The target was an Rrf2 family protein from Burkholderiales: MRLTDFTDYAFRVILYLSVHDDGLSTIQQISDAYQVSKNHLMKIVQLLGERGWVDTVRGRNGGLRLAPHARTLTVGTDCARH

The starting antibody Fv, numbered sequentially along each chain, was: VH: QVQLVQSGAEVKKPGSSVKVSCKASGGTKNILAISWVRQAPGQGLEWMGGIIFRPGFANYAQKFQGRVTITADESTSTAYMELSSLRSEDTAVYYCAREEYIKSKSKNRELLVMTIWGQGTTVTVSS VL: QSALTQPASVSASPGQSITISCTGTSSDVSKDSDFSWYQQHPGKAPKLLIFDNSERPSGVSHRFSGSKSGNTASLTISGLQAEDEADYYCSSEFPSYLYVFGTGTKVTVL

Predicted structure:
């Protein structure tokens, strides 16, 4: 995966989660909303989770959300990393 | 009702940096995302990048990678664009634009659309 | 980078219809690209006319219509009026959230 592809898809994942912030979202929902392959999104979500942007919740009612501290990174922290 | 008000014109020397602000006012809703677009004299529009306010995640056009930093302050509904290592070809009007999230009627997908634009900020780079 | 190609200028008399094309190369524009159109009067910020290839935002005259065929988008202005004299830009959003603007078309009302 090229660096520019990671940044571009990461933006899409974060956008989706910021708009749909009243619960958990699935990779399938994000895939459908932007017509992006689930395999690419799984890799992106893994990296975003490692970088502290996204929480994943396992289980049959699981999914994705913005990490709680990610919502506060805009003011007190330099968030140049993805 | 929503307006985007940008900071005033700037004259800069080559090698310096400029930081332009873009404040949303006149509305009650949180800003989702802001894009930055520039226009050199007599030239077309050129997208520079954009930011999602919460959580402050930015993306940049490849041409500007490494020279541009876009930030946001959600508490003041203000976005900032900073361009470093200025050159004379950076002389332009710099616009911010509010993006709205829209479900496509013709496709089964969701879009960001630049709906409202700021008045523009003229940056002149001269020695 | 690569621009979407538009004619440099188009002119017509009041009351006529004009169509502005916006074409990318097949390598730059996919069948899934979404096109928008902006109007810009001299000294003013751009104004959105069309999004999602053919949708008009509230408050935009139905004299403006958009369409897409393959990698070419088209803006049609029917019933041309003096205030339509402006520059017109297409834009396309790639699936990976990149915007590209067209080269721009100056419309002159004769």
């Amino acid at each position: 995966m090229r660096l520019t592809d990671f940044t571009d898809y990461a933006f899409r994942v974060i956008l989706y989660l910021s708009v749909h912030d009243d619960g958990l979202s699935t990779i399938q929902q994000i895939s459908d909303a932007y017509q992006v392959s689930k395999n690419h999104l799984m890799k992106i979500v893994q990296l975003l989770g490692e970088r502290g942007w996204v929480d994943t919740v396992r289980g049959r009612n699981g999914g994705l959300r913005l990490a709680p501290h990610a919502r506060t990174l805009t003011v007190g922290t330099d968030c140049a990393r993805h | 009702q929503v307006q985007l008000v940008q900071s005033g014109a700037e004259v800069k020397k080559p090698g310096s940096s400029v930081k332009v602000s873009c404040k949303a006012s006149g509305g009650t809703k949180n800003i989702l995302a802001i894009s930055w677009v520039r226009q050199a004299p007599g030239q077309g529009l050129e997208w520079m990048g954009g930011i999602i306010f919460r959580p402050g995640f930015a993306n940049y056009a490849q041409k500007f990678q490494g020279r541009v930093t876009i930030t946001a302050d959600e508490s003041t509904s203000t976005a900032y664009m900073e361009l470093s290592s200025l050159r004379s070809e950076d002389t332009a009007v710099y616009y911010c634009a509010r993006e709205e999230y829209i479900k496509s009627k013709s496709k089964n997908r969701e879009l960001l659309v630049m709906t409202i634009w700021g008045q523009g900020t003229t940056v002149t780079v001269s020695s | 980078q690569s621009a979407l190609t538009q004619p440099a200028s188009v002119s017509a008399s009041p009351g006529q219809s004009i169509t502005i094309s916006c074409t990318g190369t097949s390598s730059d524009v996919s069948k899934d690209s979404d096109f928008s159109w902006y109007q810009q009067h001299p000294g003013k910020a751009p104004k959105l006319l069309i999004f999602d290839n053919s949708e008009r935002p509230s408050g935009v005259s139905h004299r403006f219509s958009g369409s897409k065929s393959g990698n070419t988008a088209s803006l049609t202005i029917s019933g041309l009026q003096a205030e339509d004299e402006a520059d017109y830009y297409c834009s396309s959003e790639f699936p990976s959230y990149l915007y590209v603007f067209g080269t721009g078309t100056k419309v002159t009302v004769l």

All structures and changes in binding described here were predicted, not measured.

## Step 1: Heavy-chain Asn59

The substitution modeled was heavy-chain p.Asn59Asp, and it appeared to impair binding severely. In the parent, the best design so far, this CDR-H2 asparagine hydrogen-bonded to target Asp8 and rested against target Phe11. The variant could not be placed reliably, so its contacts were unknown. Plausibly, replacing a hydrogen-bond donor with a carboxylate set two negative charges against each other. The parent was retained.

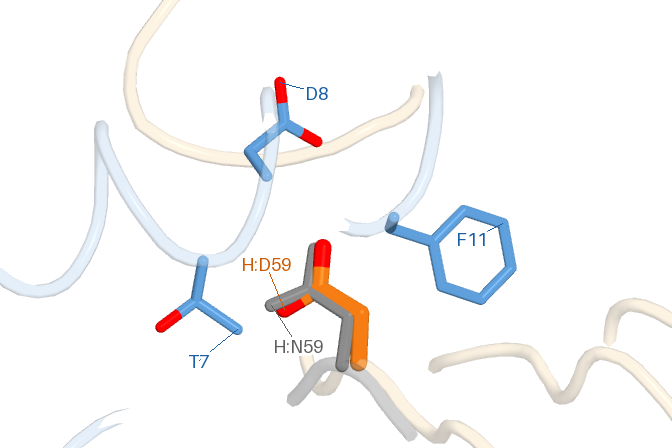
Heavy-chain p.Asn59Asp, with the old side chain in gray, the new one in orange, and target Thr7, Asp8 and Phe11 in blue. These views use one predicted model apiece and draw its polar contacts as dashes; the text counts only contacts that most of the models share.

## Step 2: Heavy-chain Phe57 and Tyr101

Were the parent to take on heavy-chain p.Phe57Val and p.Tyr101Asp, the predicted result would be a large loss of binding. Phe57 in CDR-H2 had nestled among target Ala10, Phe11, Ile14 and Trp53. Tyr101 in CDR-H3 had covered target Leu15, Val19 and His20 and hydrogen-bonded to target Tyr34. No dependable arrangement emerged for the variant. Withdrawing two rings from a largely hydrophobic surface while adding a charge was probably costly, though the blame could not be divided. Neither substitution was kept.

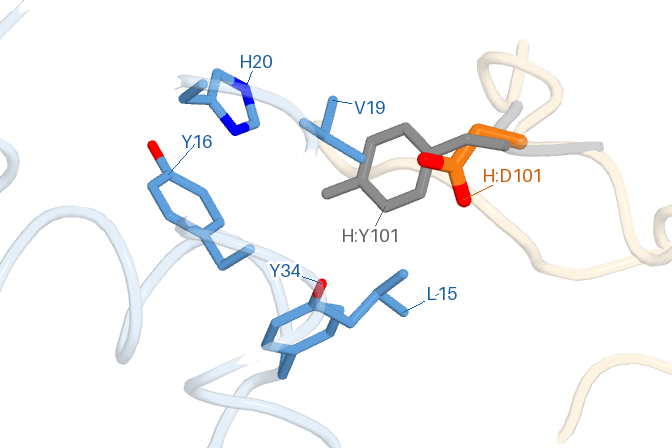
Heavy-chain p.Tyr101Asp, overlaid on the parent's pose, with target Leu15, Tyr16, Val19, His20 and Tyr34.

## Step 3: Heavy-chain Ile52

As a result of heavy-chain p.Ile52Val, predicted affinity was gained. Valine, one methylene smaller, lay against the same target residues as isoleucine: Phe11, Ile14 and Leu15. The contacts therefore did not explain the gain, although a smaller branched side chain may have fitted this helix face more easily. The variant became the parent.

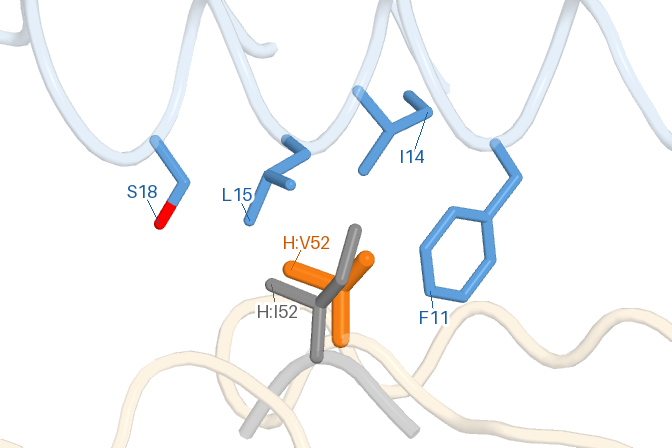
Heavy-chain p.Ile52Val with target Phe11, Ile14, Leu15 and Ser18.

## Step 4: Heavy-chain Glu99

When heavy-chain p.Glu99Ile was modeled, it appeared to enhance binding. The CDR-H3 glutamate had made no consistent contact, whereas isoleucine reached target Phe11. A hydrocarbon likely suited the surroundings of that ring better than a carboxylate, which is costly to strip of water.

The binder also shifted, so the benefit may not have been purely local. Heavy-chain Asn108 gained a backbone hydrogen bond to target Gln35, and heavy-chain Glu110 and Leu112 settled against target Tyr34 and Phe11, respectively. Light-chain Tyr97 lost its packing against target Phe11 and Arg12. The substitution was carried forward.

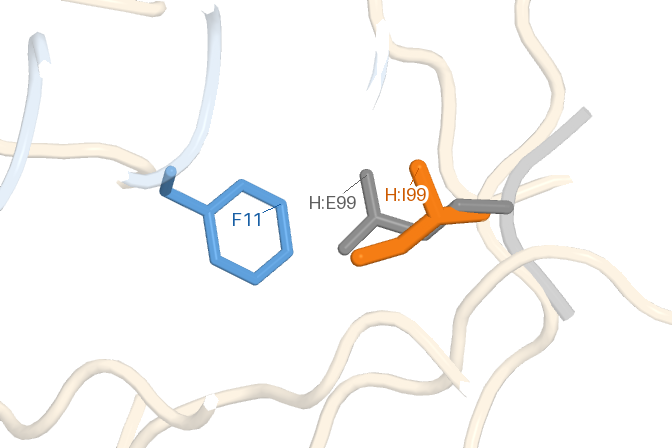
Heavy-chain p.Glu99Ile with target Phe11.

## Step 5: Heavy-chain Leu112 and light-chain Leu98

Taking on heavy-chain p.Leu112Glu and light-chain p.Leu98Gln was predicted to weaken binding. Both leucines had leaned on target Phe11, and neither replacement did. Heavy-chain Glu112 kept contact with target Leu15 and hydrogen-bonded to target Tyr34, while light-chain Gln98 hydrogen-bonded to target Asp8. Elsewhere, light-chain backbone hydrogen bonds to target Arg12 appeared, and heavy-chain Arg54 lost its bond to the backbone of target Ser18. The new polar contacts apparently did not repay the lost hydrophobic cover around Phe11. The parent was retained.

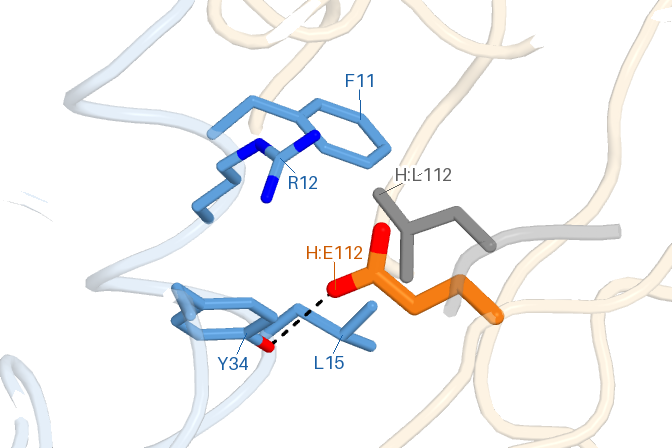
Heavy-chain p.Leu112Glu with target Phe11, Arg12, Leu15 and Tyr34.

## Step 6: Heavy-chain Tyr101 and Glu110

As a result of heavy-chain p.Tyr101Leu and p.Glu110Leu, computed affinity rose. Leu101 kept target Leu15 but gave up the tyrosine's contacts with Val19, His20 and Tyr34. Leu110 preserved the glutamate's packing against target Ala33 and Tyr34, along with the backbone-to-backbone hydrogen bond to Ala33, and also reached target Tyr16. Heavy-chain Lys107 gained a backbone hydrogen bond to target Gln35. A nonpolar side chain may have suited the two target tyrosines better, but neither substitution was tested alone. Both entered the parent.

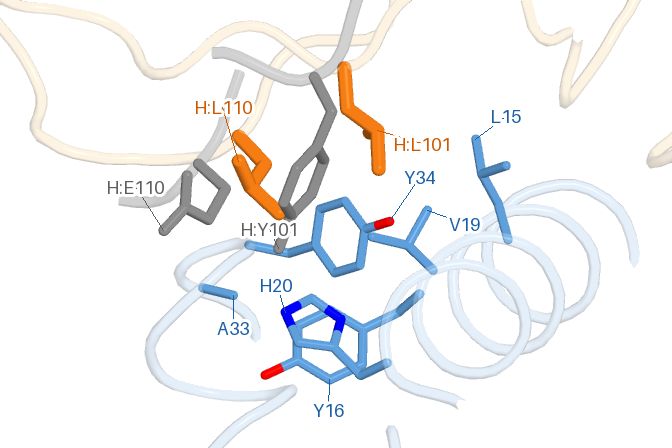
Heavy-chain p.Tyr101Leu and p.Glu110Leu with target Leu15, Tyr16, Val19, His20, Ala33 and Tyr34.

## Step 7: Heavy-chain Ile51 and light-chain Pro95

Heavy-chain p.Ile51Ala and light-chain p.Pro95Val were modeled together and appeared to impair binding. Before and after, the heavy-chain position only grazed target Phe11, and the light-chain position skimmed target Thr4, Asp5 and Asp8. Heavy-chain Phe57 lost contact with target Leu48. These contacts explained little; the isoleucine or the rigid proline may have supported a loop's shape. The pair was discarded.

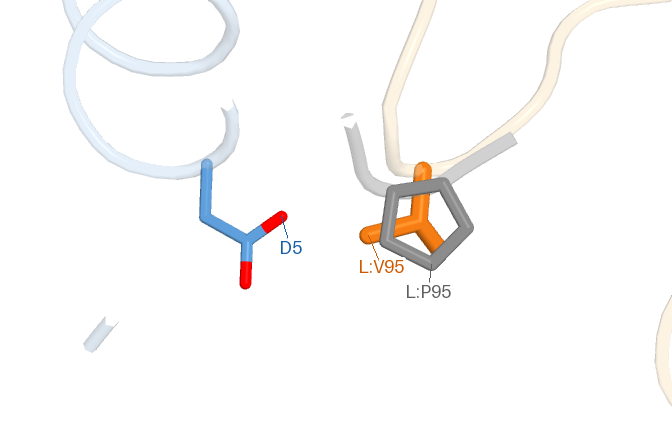
Light-chain p.Pro95Val with target Asp5.

## Step 8: Heavy-chain Pro55

Were the parent to take on heavy-chain p.Pro55Ala, essentially no change in binding would be expected. Proline had contacted target Ile14, Trp53, Leu66 and Ala70, of which alanine kept only Leu66. Heavy-chain Arg54 and Phe57 also lost their respective links to target Ser18 and Leu48. The contacts did not explain this tolerance, a reminder that a visible contact need not contribute much. Proline stayed.

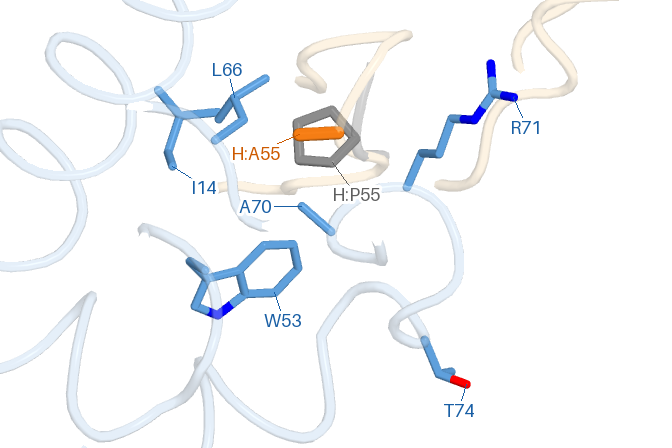
Heavy-chain p.Pro55Ala with target residues including Ile14, Trp53, Leu66 and Ala70.

## Step 9: Heavy-chain Lys29

With heavy-chain p.Lys29Leu, predicted affinity was neither gained nor lost to any clear degree. Neither side chain engaged the target steadily from this CDR-H1 position, so the added hydrophobicity presumably had no partner. Heavy-chain Phe57 again lost target Leu48, without evident cost. The parent was unchanged.

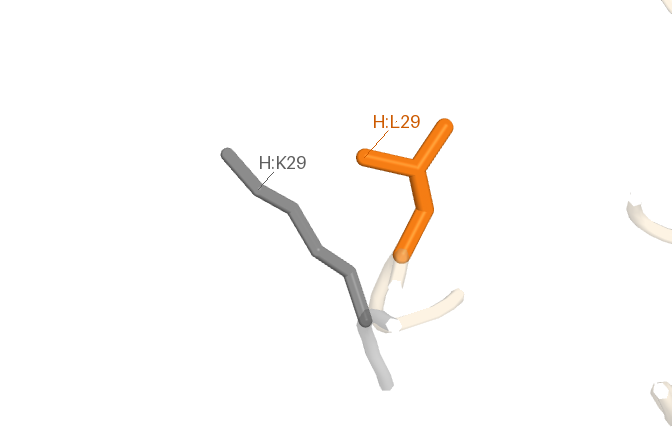
Heavy-chain p.Lys29Leu, with no target residue near enough to draw.

## Step 10: Light-chain Tyr97

Light-chain p.Tyr97Ala, as modeled, appeared to leave binding largely unaffected. This CDR-L3 tyrosine had only brushed target Asp8, to which the alanine formed a backbone hydrogen bond. The ring had already lost its packing in step 4, which may explain why it was dispensable. The substitution was not adopted.

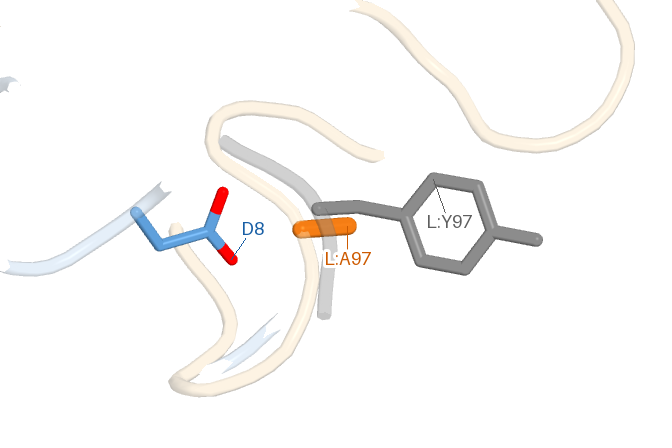
Light-chain p.Tyr97Ala with target Asp8.

## Step 11: Light-chain Ser30

Taking on light-chain p.Ser30Arg was predicted to make little difference to binding. The CDR-L1 serine had no lasting target contact, and arginine only just reached target Tyr9. Its charge formed no salt bridge with the target and probably stayed in solvent. Serine was retained.

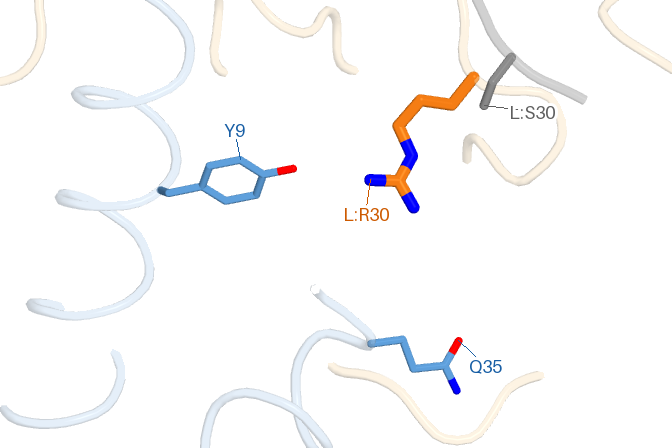
Light-chain p.Ser30Arg with target Tyr9 and Gln35.

## Step 12: Heavy-chain Gly56 and Leu101

As a result of heavy-chain p.Gly56Leu and p.Leu101Phe, predicted affinity fell sharply. Phe101 extended leucine's contact with target Leu15 to Tyr16, Val19 and Tyr34. Position 56 stayed in glancing contact with target Trp53, exchanging Thr74 for Leu73 and Val75. Nearby, heavy-chain Arg54 lost both its salt bridge to target Asp21 and its hydrogen bond to target Ser18, and heavy-chain Phe57 lost target Leu48.

Glycine allows backbone angles that leucine disfavors, so CDR-H2 may have been distorted. Position 101 had accommodated a ring before, making position 56 the likelier cause, but no variant isolated it. Both substitutions were dropped.

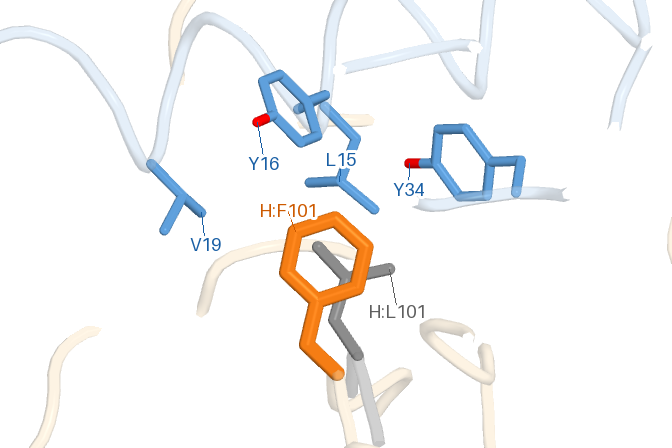
Heavy-chain p.Leu101Phe with target Leu15, Tyr16, Val19 and Tyr34.

## Step 13: Heavy-chain Lys107

The substitution modeled here was heavy-chain p.Lys107Tyr, and binding appeared about the same. Lysine's backbone hydrogen bond to target Gln35 disappeared, and tyrosine found no stable partner. Possibly in compensation, heavy-chain Arg54 packed against target Arg71, and light-chain Phe94 and Tyr97 gained backbone hydrogen bonds to target Arg12. Lysine stayed.

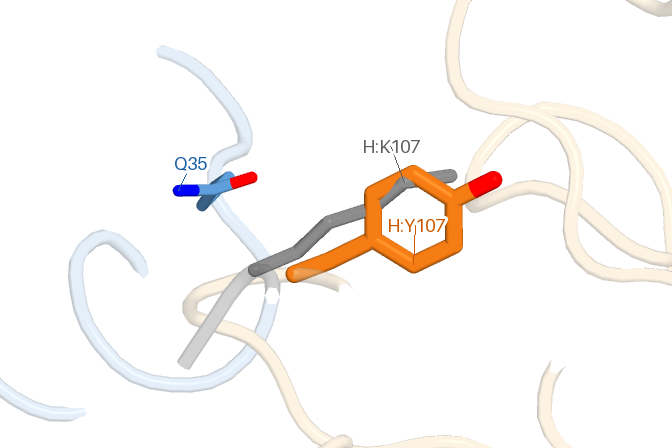
Heavy-chain p.Lys107Tyr with target Gln35.

## Step 14: Light-chain Pro95

Were the parent to take on light-chain p.Pro95Gln, predicted binding would hardly change. Like proline, glutamine only skimmed target Thr4, Asp5 and Asp8, adding a faint contact with target Arg2. Proline thus seemed inessential, suggesting that the loss in step 7 arose from heavy-chain p.Ile51Ala, from valine specifically, or from their combination. The parent was retained.

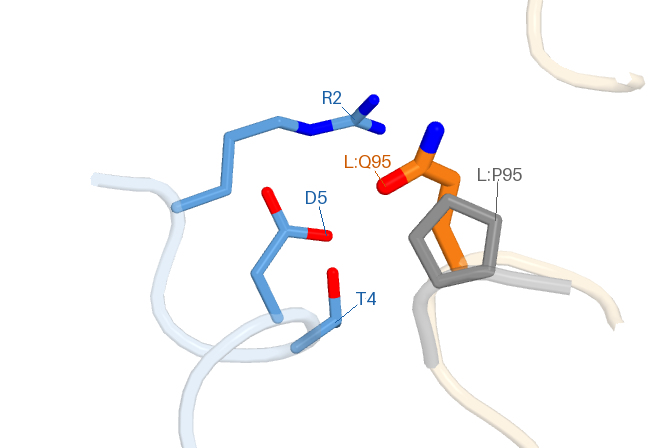
Light-chain p.Pro95Gln with target Arg2, Thr4 and Asp5.

## Step 15: Light-chain Leu98

With light-chain p.Leu98His, computed affinity stayed about level. Leucine's packing against target Phe11 gave way to marginal contact with target Asp8. That packing therefore seemed expendable, pointing to heavy-chain p.Leu112Glu as the likelier liability in step 5, although glutamine need not behave like histidine. The substitution was not kept.

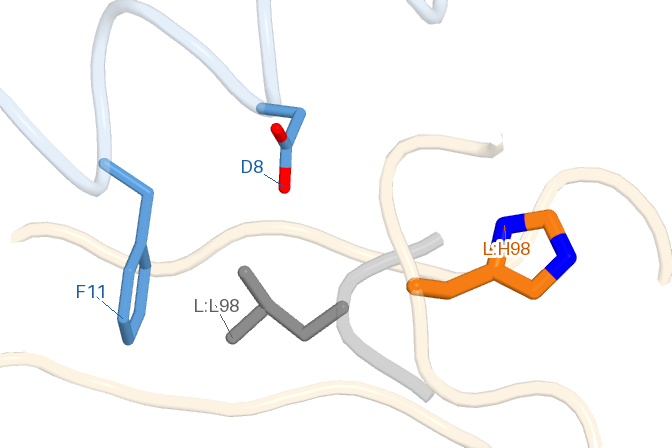
Light-chain p.Leu98His with target Asp8 and Phe11.

## The resulting design

The best design carried heavy-chain p.Ile52Val, p.Glu99Ile, p.Tyr101Leu and p.Glu110Leu. It was predicted to bind far better than the starting Fv, through a confidently modeled interface.

Its sequence was: VH: QVQLVQSGAEVKKPGSSVKVSCKASGGTKNILAISWVRQAPGQGLEWMGGIVFRPGFANYAQKFQGRVTITADESTSTAYMELSSLRSEDTAVYYCARIELIKSKSKNRLLLVMTIWGQGTTVTVSS VL: QSALTQPASVSASPGQSITISCTGTSSDVSKDSDFSWYQQHPGKAPKLLIFDNSERPSGVSHRFSGSKSGNTASLTISGLQAEDEADYYCSSEFPSYLYVFGTGTKVTVL

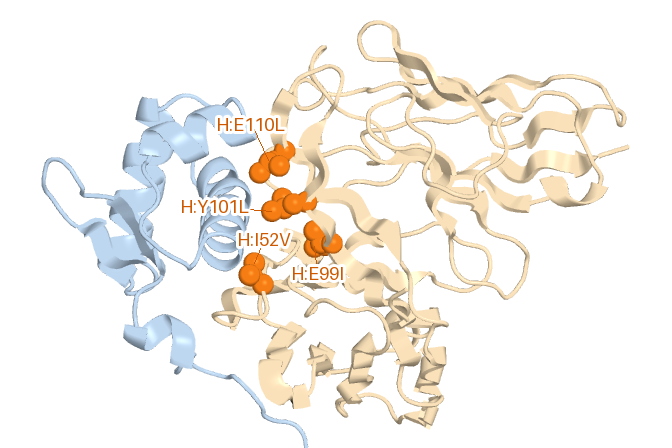
The whole final complex, with the target in pale blue, the binder in pale orange, and side chains that differ from the start as orange spheres.

The predictions favored hydrophobic cover over target Phe11, Ile14 and Leu15, supplied chiefly by heavy-chain residues: a compact valine at 52, an aromatic ring at 57, and aliphatic side chains at 99, 101 and 112. Heavy-chain Leu110 extended this cover to target Tyr16 and Tyr34, while the CDR-H3 backbone hydrogen-bonded to target Ala33 and Gln35. The preferences at 57, 101, 110 and 112 rested on paired substitutions and were less certain.

Around that core, the favored design kept a neutral amide at heavy-chain 59 and salt bridges from heavy-chain Arg54 to target Asp21 and from light-chain Glu93 to target Arg12. The predictions argued against acidic side chains at heavy-chain 59 and 99 and, more tentatively, against acids at heavy-chain 101, 110 and 112, enlarging heavy-chain Gly56, or trimming heavy-chain Ile51 or Phe57. Single substitutions at the rim brought no clear predicted gain, whereas replacing glutamates beside the target's aromatic rings with aliphatic residues was repeatedly part of an improvement.